Learning from mutations at an antibody interface with a Rieske domain

The target is a Rieske domain-containing protein from Alphaproteobacteria, and the binder is an antibody Fv, made of one heavy-chain and one light-chain variable domain. Every structure and every binding effect described here is a computational inference, not an experimental observation.

Target sequence: MSENGWHAICQNTDIDEGGMLPFEVGNFQVALYKVNGEIFATDNVCTHGMALLTDGFLDDDVVECPLHGGMFNVKTGKALCEPVDCDVKVYKTRQVDDRIEVLLSE

Starting antibody, heavy chain then light chain: VH: QVQLVQSGAEMKKPGASVKVSCKASGYTFTSSYMHWVRQAPGQGLEWMGWIIPFSGYTNYAQKFQDWVTMTRDTSINTAYMELRLRSDDTAVYYCARRSGDPGSNGAGDWGQGTLVTVSS VL: DIQMTQSPSFLSASVGDRVTITCRASQGIRNKLAWYQQKPGKAPKLLIYAASNLQRGVPSRFGGSGSGTEFTLTISSLQPEDFATYYCQQLLRTPKTFGPGTKVEIK

Predicted complex (target, then binder):
Amino acid sequence: MSENGWHAICQNTDIDEGGMLPFEVGNFQVALYKVNGEIFATDNVCTHGMALLTDGFLDDDVVECPLHGGMFNVKTGKALCEPVDCDVKVYKTRQVDDRIEVLLSE
Amino acid sequence: QVQLVQSGAEMKKPGASVKVSCKASGYTFTSSYMHWVRQAPGQGLEWMGWIIPFSGYTNYAQKFQDWVTMTRDTSINTAYMELRLRSDDTAVYYCARRSGDPGSNGAGDWGQGTLVTVSS
Amino acid sequence: DIQMTQSPSFLSASVGDRVTITCRASQGIRNKLAWYQQKPGKAPKLLIYAASNLQRGVPSRFGGSGSGTEFTLTISSLQPEDFATYYCQQLLRTPKTFGPGTKVEIK
Repeated sequence: MSENGWHAICQNTDIDEGGMLPFEVGNFQVALYKVNGEIFATDNVCTHGMALLTDGFLDDDVVECPLHGGMFNVKTGKALCEPVDCDVKVYKTRQVDDRIEVLLSE
Repeated sequence: QVQLVQSGAEMKKPGASVKVSCKASGYTFTSSYMHWVRQAPGQGLEWMGWIIPFSGYTNYAQKFQDWVTMTRDTSINTAYMELRLRSDDTAVYYCARRSGDPGSNGAGDWGQGTLVTVSS
Repeated sequence: DIQMTQSPSFLSASVGDRVTITCRASQGIRNKLAWYQQKPGKAPKLLIYAASNLQRGVPSRFGGSGSGTEFTLTISSLQPEDFATYYCQQLLRTPKTFGPGTKVEIK
């Protein structure tokens, strides 16, 4: 289980560079991204529709939703391209040894 | 029909800057992103960076980070690449739109190229 | 930076030949690879994206395969209009490096 809202999700080696990993914990649907060796996390449901970002495409730190091509920065959650106009929620991450943890209480 | 029409050839000295324009038509300019690629005479292709016209967000090759600025004017559907020139920057400079297919990062539509000649 | 190499640098072939061009990346790039054709004095033309997907409007004689570090472009029956230089490009991470090119000429 979690400690102070931190949830163990995966190992760093479970995600390849430029890859994505979906994860569900309770009511959270989380997307993880590996960009230049670092792991970032956002909500996995695109703010434009019910598509999952991990079913989309990652180009550097920009994820493209598979449904209509809306884009977000995975580090900040900022909406970058139409049709999306609402930012996606980001979550803090940390790495303990090889374990990746995500803070879901925020 | 997607078209990318670039500004004309330039002749410059080292230390000057050049600003190459790329006017887009035939698609929604703010719904895609734009690469800039150059090719020195007789050489291969060199990627410089990309811009997302909607937000202005950019990503540059580290080699160009302190030398290039990519911008756009969405009111006239035009992307710009400005480069502070060095003697080895003679090249044809291309703008290229990412393919319209979801998940394609490849440059599917290209401008005609702009020759920038840097002479001492 | 991810280094890209291509082989051969140059090839000469006859119309109707099967042509294979190889592209290698210095580290795994998944399927994040594109192939381009460029004729003298012209802008490059996208042929293949995501390693194996044929770009709209490209003849079916072109095909791409591979993943990870090794990729191939195949022309199943070379046509006169296929004389060009072919470039691969990795699209995993910045800088989006191109291979050095393979020039194809007819005998």

Residues are numbered sequentially along each chain shown, not by an antibody numbering scheme. The target site combines strand residues, including F57, L58, D59, V62, E64, M71 and N73, with loop residues such as D16, E17, N36, D60, D61, L80, C81 and E82. It is rich in acids, with greasy patches between them.

In the starting antibody, heavy-chain W50, I52, F54 and Y57 cover target V62, L80, C81 and E82, while heavy-chain Y33 sits on target M71. Heavy-chain R98 forms a salt bridge with target E64, and light-chain R30 and K96 pair with target D16 and with D59 and D60. This antibody is the first reference; each step mutates the current reference, which changes only when a variant replaces it.

Step 1 combines heavy-chain R98Y with light-chain L92I. R98, in CDR-H3, holds the salt bridge to target E64; L92, in CDR-L3, packs against target E17. The predicted effect is strongly negative, and the reference stays. The variant has no reliably modelled placement, so its new contacts cannot be read. A likely factor is that tyrosine lacks the positive charge that arginine offers an acid, though L92I may contribute.

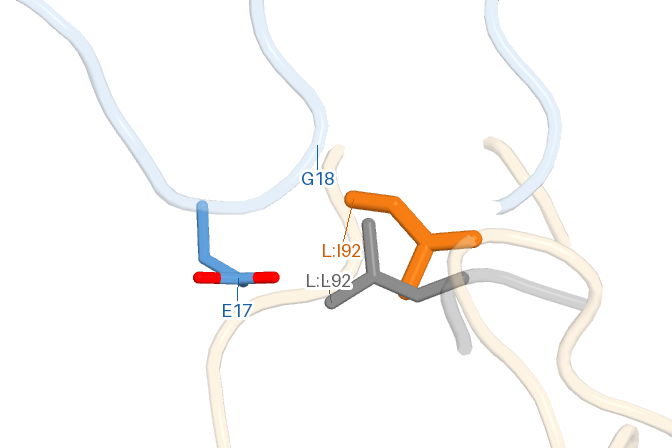
Light-chain L92I near target E17 and G18, with the old side chain in gray, the new one in orange and the target in blue. In every panel, a dashed line is a polar contact in that particular model; only those that persist from model to model count as bonds in the text.

Step 2 combines heavy-chain Y33F, in CDR-H1, with light-chain R93Q, in CDR-L3. Y33 packs on target M71, and R93 hydrogen-bonds to target N36. The pair is predicted to be tolerated, with affinity essentially unchanged, and the reference stays. F33 now reaches target V62 as well as M71, and Q93 keeps the bond to N36. Both replacements probably suffice because each preserves the main character of its contact, aromatic in one case and polar in the other.

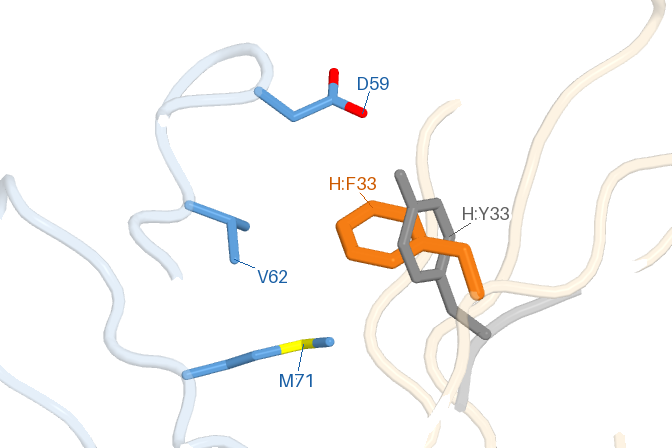
Heavy-chain Y33F beside target D59, V62 and M71.

Step 3 pairs heavy-chain Y33F again, this time with light-chain T94S. T94, in CDR-L3, hydrogen-bonds to target D60 through both its backbone and its side chain. Predicted affinity increases greatly, and this double mutant becomes the reference. F33 again packs on V62 and M71, and S94 keeps both bonds to D60. Elsewhere, heavy-chain W50 gains a hydrogen bond and packing at D60, and Y57 gains packing on D61, while I52 loses C81. Serine may help by keeping the hydroxyl with less bulk, but the two mutations are not separated.

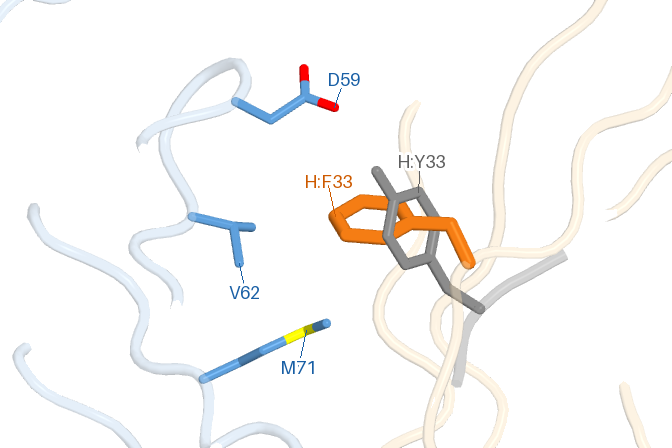
Heavy-chain Y33F beside target D59, V62 and M71, in the variant that also carries light-chain T94S.

Step 4 joins heavy-chain N59H, in CDR-H2, to light-chain R30Q, in CDR-L1. In the reference, N59 hydrogen-bonds to target D60, and R30 now bonds to the backbone of target E17. The computed effect is neutral, so neither mutation is carried forward. H59 packs on D60 and hydrogen-bonds to D61 instead, while Q30 keeps the bond to E17. Polar side chains at both positions can apparently still satisfy this polar rim.

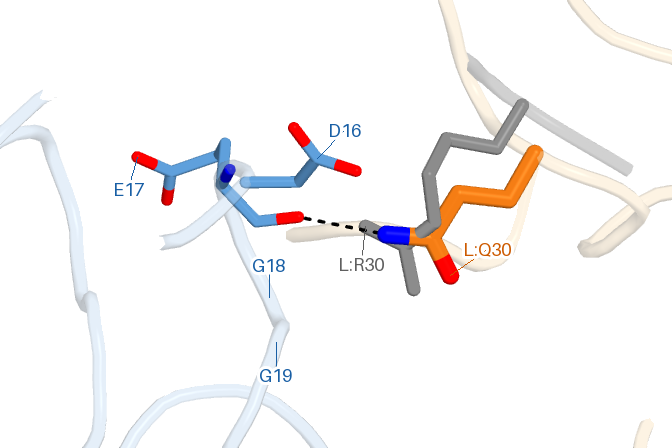
Light-chain R30Q among target D16, E17, G18 and G19.

Step 5 introduces heavy-chain G100S, in CDR-H3, and light-chain R93K. G100 has no steady contact with the target, and R93 packs on target E17 in the current reference. The predicted effect is positive, and both mutations enter the reference. S100 still makes no steady contact and K93 still packs on E17, but the unchanged heavy-chain R98 gains a salt bridge with target D59. That extra pairing of opposite charges may account for part of the gain; which mutation matters is unresolved.

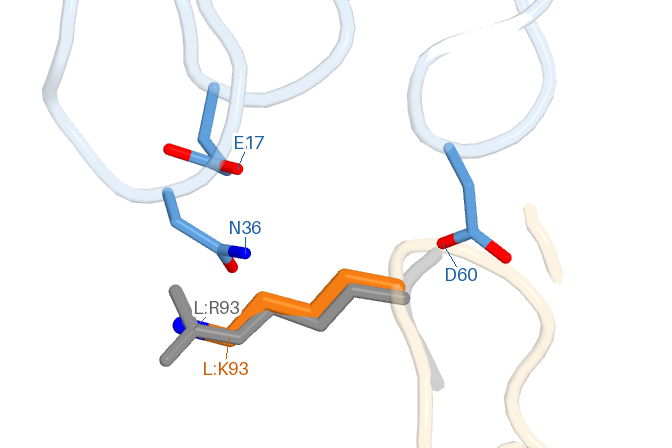
Light-chain R93K near target E17, N36 and D60.

Step 6 changes two CDR-H2 residues, heavy-chain F54Y and Y57V. F54 packs on target C81 and E82. Y57 hydrogen-bonds to target D61 and N73 while packing on D61, V62 and L80. The combination is predicted to be severely damaging, and the reference is kept. No trustworthy arrangement of the new side chains emerges. Valine cannot make tyrosine's side-chain hydrogen bonds, which is a plausible cause, but F54Y is present too.

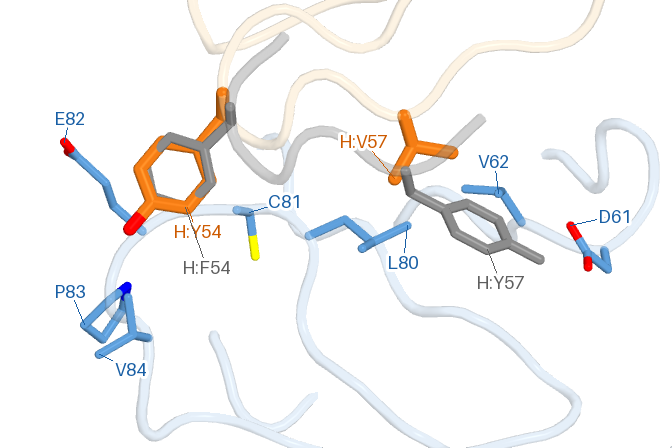
Heavy-chain F54Y and Y57V near target D61, V62, L80, C81, E82, P83 and V84.

Step 7 tests heavy-chain Y57I with light-chain K93L. Y57 has the same polar and greasy contacts as before, and K93 packs on target E17. Again there is a large predicted loss, and the reference does not change. Neither new side chain can be placed with confidence. Isoleucine lacks tyrosine's hydroxyl and leucine lacks lysine's charge, so either substitution could contribute.

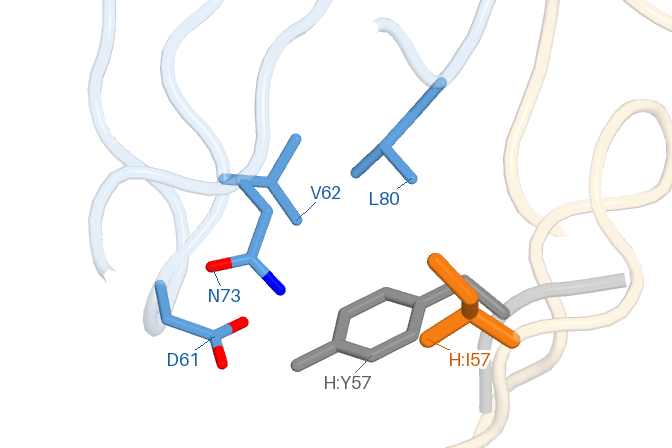
Heavy-chain Y57I beside target D61, V62, N73 and L80.

Step 8 makes heavy-chain Y57F together with heavy-chain P102D. Y57 still bridges target D61, N73, V62 and L80; P102, in CDR-H3, packs on target F57. Predicted affinity decreases sharply, leaving the reference as it was. The model gives no dependable contacts for either new residue. Phenylalanine keeps the ring but not the hydroxyl, which suggests that Y57's polar bonds matter, although replacing P102 with a charged residue may also hurt.

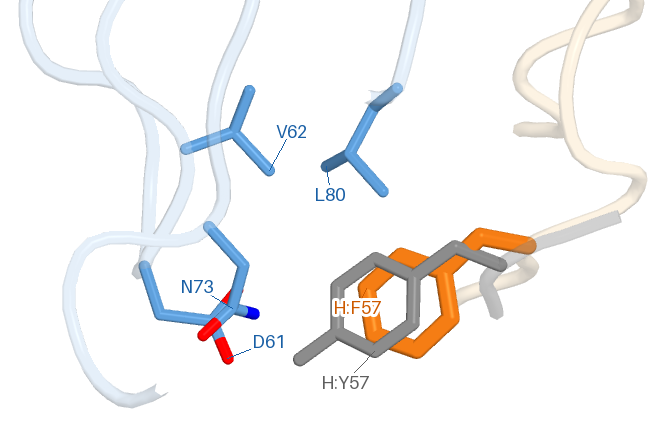
Heavy-chain Y57F beside target D61, V62, N73 and L80.

Step 9 places two mutations in CDR-H3, heavy-chain G103D and N105F. G103 makes only marginal contact with target F57, and N105 only grazes target L58 and D59. The pair is predicted to be advantageous and becomes part of the reference. D103 now packs on F57, while F105 packs on F57, L58 and D59. A large aromatic side chain plausibly suits the greasy part of this surface, though D103 may share the credit.

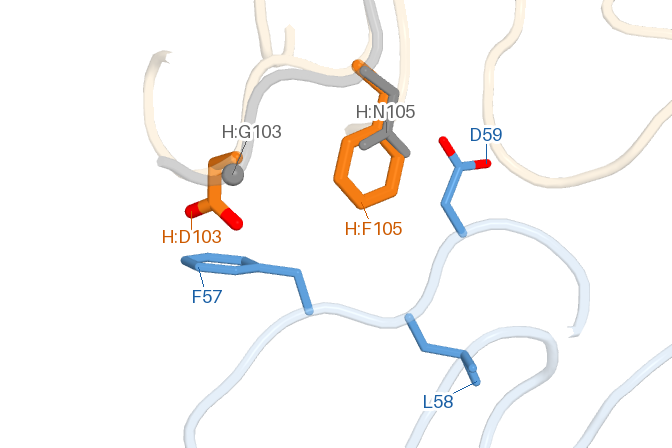
Heavy-chain G103D and N105F facing target F57, L58 and D59.

Step 10 combines heavy-chain F105N with light-chain R30S. F105 covers target F57, L58 and D59, and R30 hydrogen-bonds to the backbone of target E17 and G18. A predicted loss follows, and the reference remains. N105 retains only a slight touch on D59, S30 has no steady contact, and heavy-chain F33 loses its packing on D59. The smaller, polar asparagine probably covers the greasy surface less well, while serine is too short to replace arginine's reach.

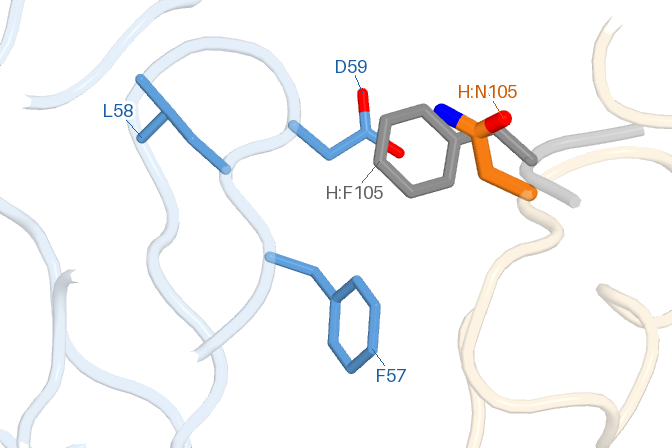
Heavy-chain F105N facing target F57, L58 and D59.

Step 11 changes neighboring light-chain residues, K93R and S94T. K93 packs on target E17, and S94 bonds to target D60 through its backbone and side chain. The computed effect is strongly negative, so K93 and S94 stay in the reference. R93 turns to N36, with a hydrogen bond and packing, and T94 keeps both D60 bonds. Heavy-chain F33 loses D59. Threonine's added bulk may be unwelcome, but the contacts do not explain so large a drop.

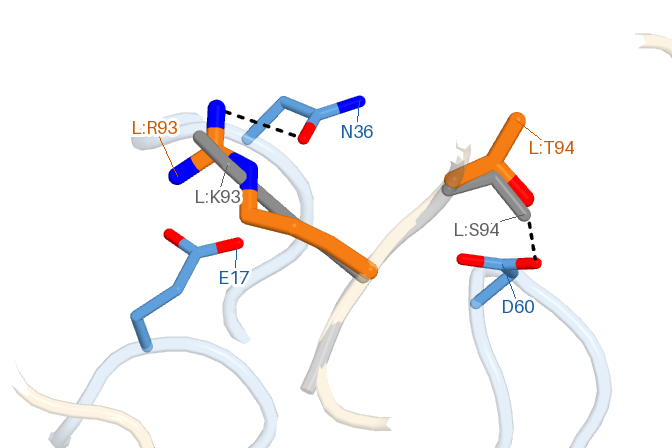
Light-chain K93R and S94T near target E17, N36 and D60.

Step 12 alters CDR-H2 with heavy-chain I52L and F54Y. I52 packs on target V62 and L80, and F54 on target C81 and E82. Together they are predicted to be neutral, and the reference is retained. L52 exchanges V62 for M71 while keeping L80; Y54 keeps both of its contacts. Heavy-chain F33 loses D59. The likely reason is that both replacements preserve the broad character of the originals, one greasy and one aromatic.

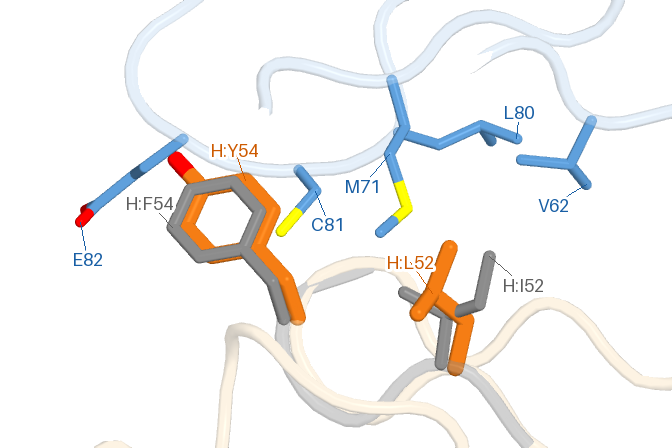
Heavy-chain I52L and F54Y beside target V62, M71, L80, C81 and E82.

Step 13 tests heavy-chain F105V with light-chain R30K. F105 packs on target F57, L58 and D59; R30 bonds to the backbone of E17 and G18. Predicted affinity decreases, and the reference is unchanged. V105 makes no steady contact, K30 only skims D16, E17, G18 and G19, and heavy-chain F33 loses D59. Valine is greasy but smaller than phenylalanine, so size as well as greasiness may matter at position 105.

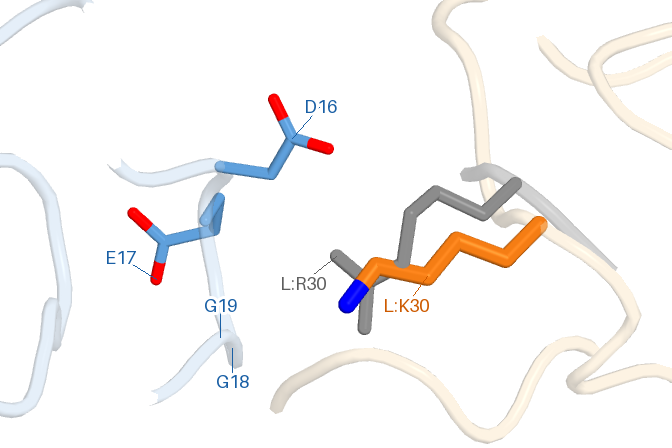
Light-chain R30K among target D16, E17, G18 and G19, in the variant with heavy-chain F105V.

Step 14 keeps light-chain R30K but pairs it with heavy-chain R98F. R98 forms salt bridges with target D59 and E64, while R30 holds the backbone of E17 and G18. The predicted effect is heavily negative, and the reference stands. F98 finds no steady contact, and K30 again makes only weak ones. Heavy-chain F33 loses D59 and M71, and S55 loses its bond to the backbone of L80. Removing R98's charge from this acidic area is a probable cause, though not an isolated one.

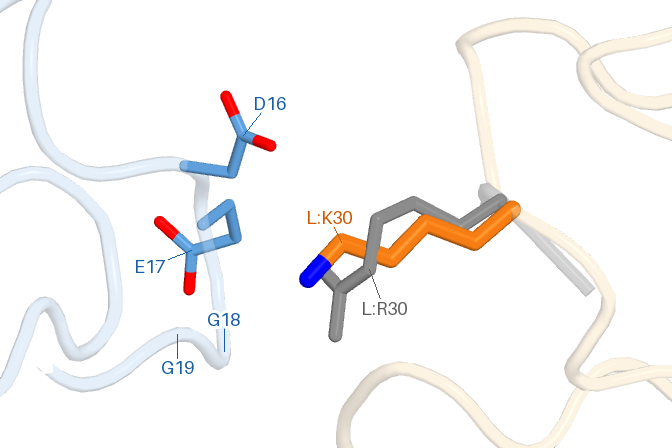
Light-chain R30K among target D16, E17, G18 and G19, in the variant with heavy-chain R98F.

Step 15 combines heavy-chain W50Y and F105Y. W50, in CDR-H2, hydrogen-bonds to target D60 and packs on D60 and V62; F105 packs on F57, L58 and D59. A large predicted loss results, and neither mutation is adopted. Y50 keeps the hydrogen bond but loses the packing. Y105 still packs on F57 and D59 and bonds to the backbone of L58, while heavy-chain F33 loses D59. Tryptophan's larger aromatic surface may therefore be important, but F105Y cannot be excluded.

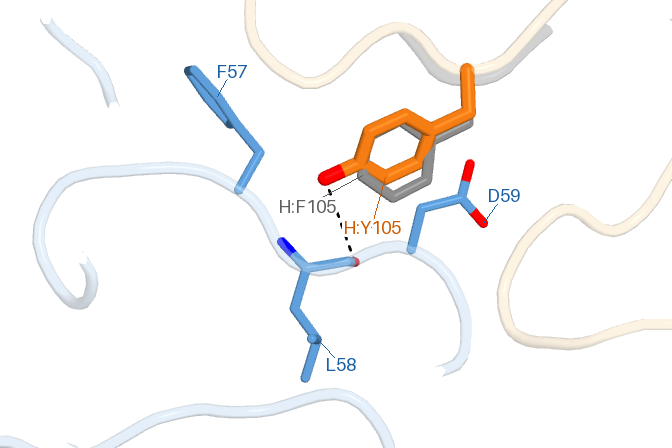
Heavy-chain F105Y facing target F57, L58 and D59.

Step 16 joins heavy-chain F54D, in CDR-H2, to A107L, in CDR-H3. F54 packs on target C81 and E82, while A107 has no steady contact. The pair brings a predicted gain and replaces the reference. D54 packs on C81 and hydrogen-bonds to the backbone of E82, despite lying near that residue's like charge. L107 still makes no steady contact, and S55 adds a backbone-to-backbone bond with L80. The new polar bonds may outweigh the charge clash, but the contribution of A107L remains unknown.

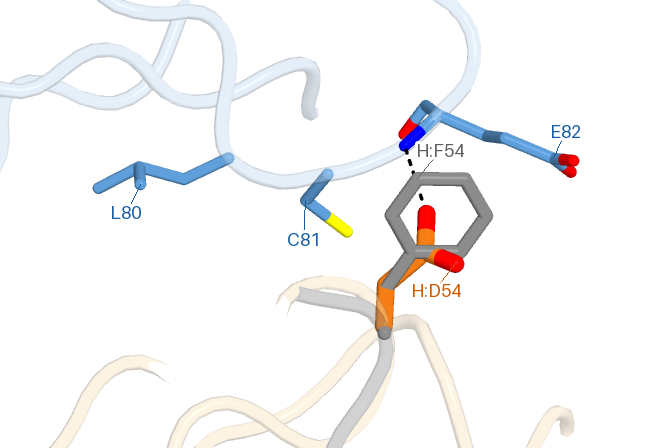
Heavy-chain F54D near target L80, C81 and E82.

The last variant is the overall best, with a large predicted improvement over the starting antibody. It carries heavy-chain Y33F, F54D, G100S, G103D, N105F and A107L, and light-chain R93K and T94S.

Final antibody, heavy chain then light chain: VH: QVQLVQSGAEMKKPGASVKVSCKASGYTFTSSFMHWVRQAPGQGLEWMGWIIPDSGYTNYAQKFQDWVTMTRDTSINTAYMELRLRSDDTAVYYCARRSSDPDSFGLGDWGQGTLVTVSS VL: DIQMTQSPSFLSASVGDRVTITCRASQGIRNKLAWYQQKPGKAPKLLIYAASNLQRGVPSRFGGSGSGTEFTLTISSLQPEDFATYYCQQLLKSPKTFGPGTKVEIK

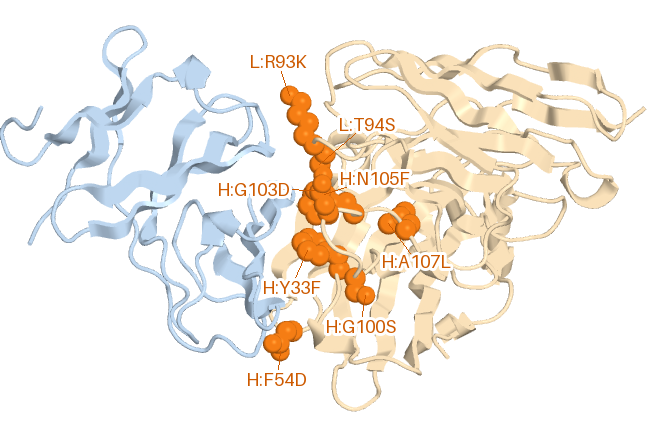
The whole final complex, with the target in pale blue, the antibody in pale orange and the side chains changed from the start as orange spheres.

For this target, the predictions favor keeping heavy-chain Y57, whose ring and hydroxyl together serve V62, L80, D61 and N73; valine, isoleucine and phenylalanine all appear in strongly unfavorable pairs. They also favor a positive charge at heavy-chain 98, facing D59 and E64, and a broad aromatic at 50, over D60 and V62. At 105, phenylalanine is the best supported choice against F57, L58 and D59; asparagine and valine accompany losses, and tyrosine remains unresolved.

Some positions look more flexible. Heavy-chain 33 accepts phenylalanine, 52 accepts a greasy leucine, and 59 accepts another polar residue. At 54, aspartate appears in the best design, but its nearness to E82 advises caution. On the light chain, serine at 94 looks preferable to threonine for meeting D60, and lysine at 93 suits E17, though neither effect is isolated. Position 30 seems to want a polar side chain long enough to hold the E17 backbone: glutamine is tolerated, while serine and lysine lose that bond in unfavorable pairs. Above all, the predictions advise against giving up the charge at heavy-chain 98 or the hydroxyl at 57.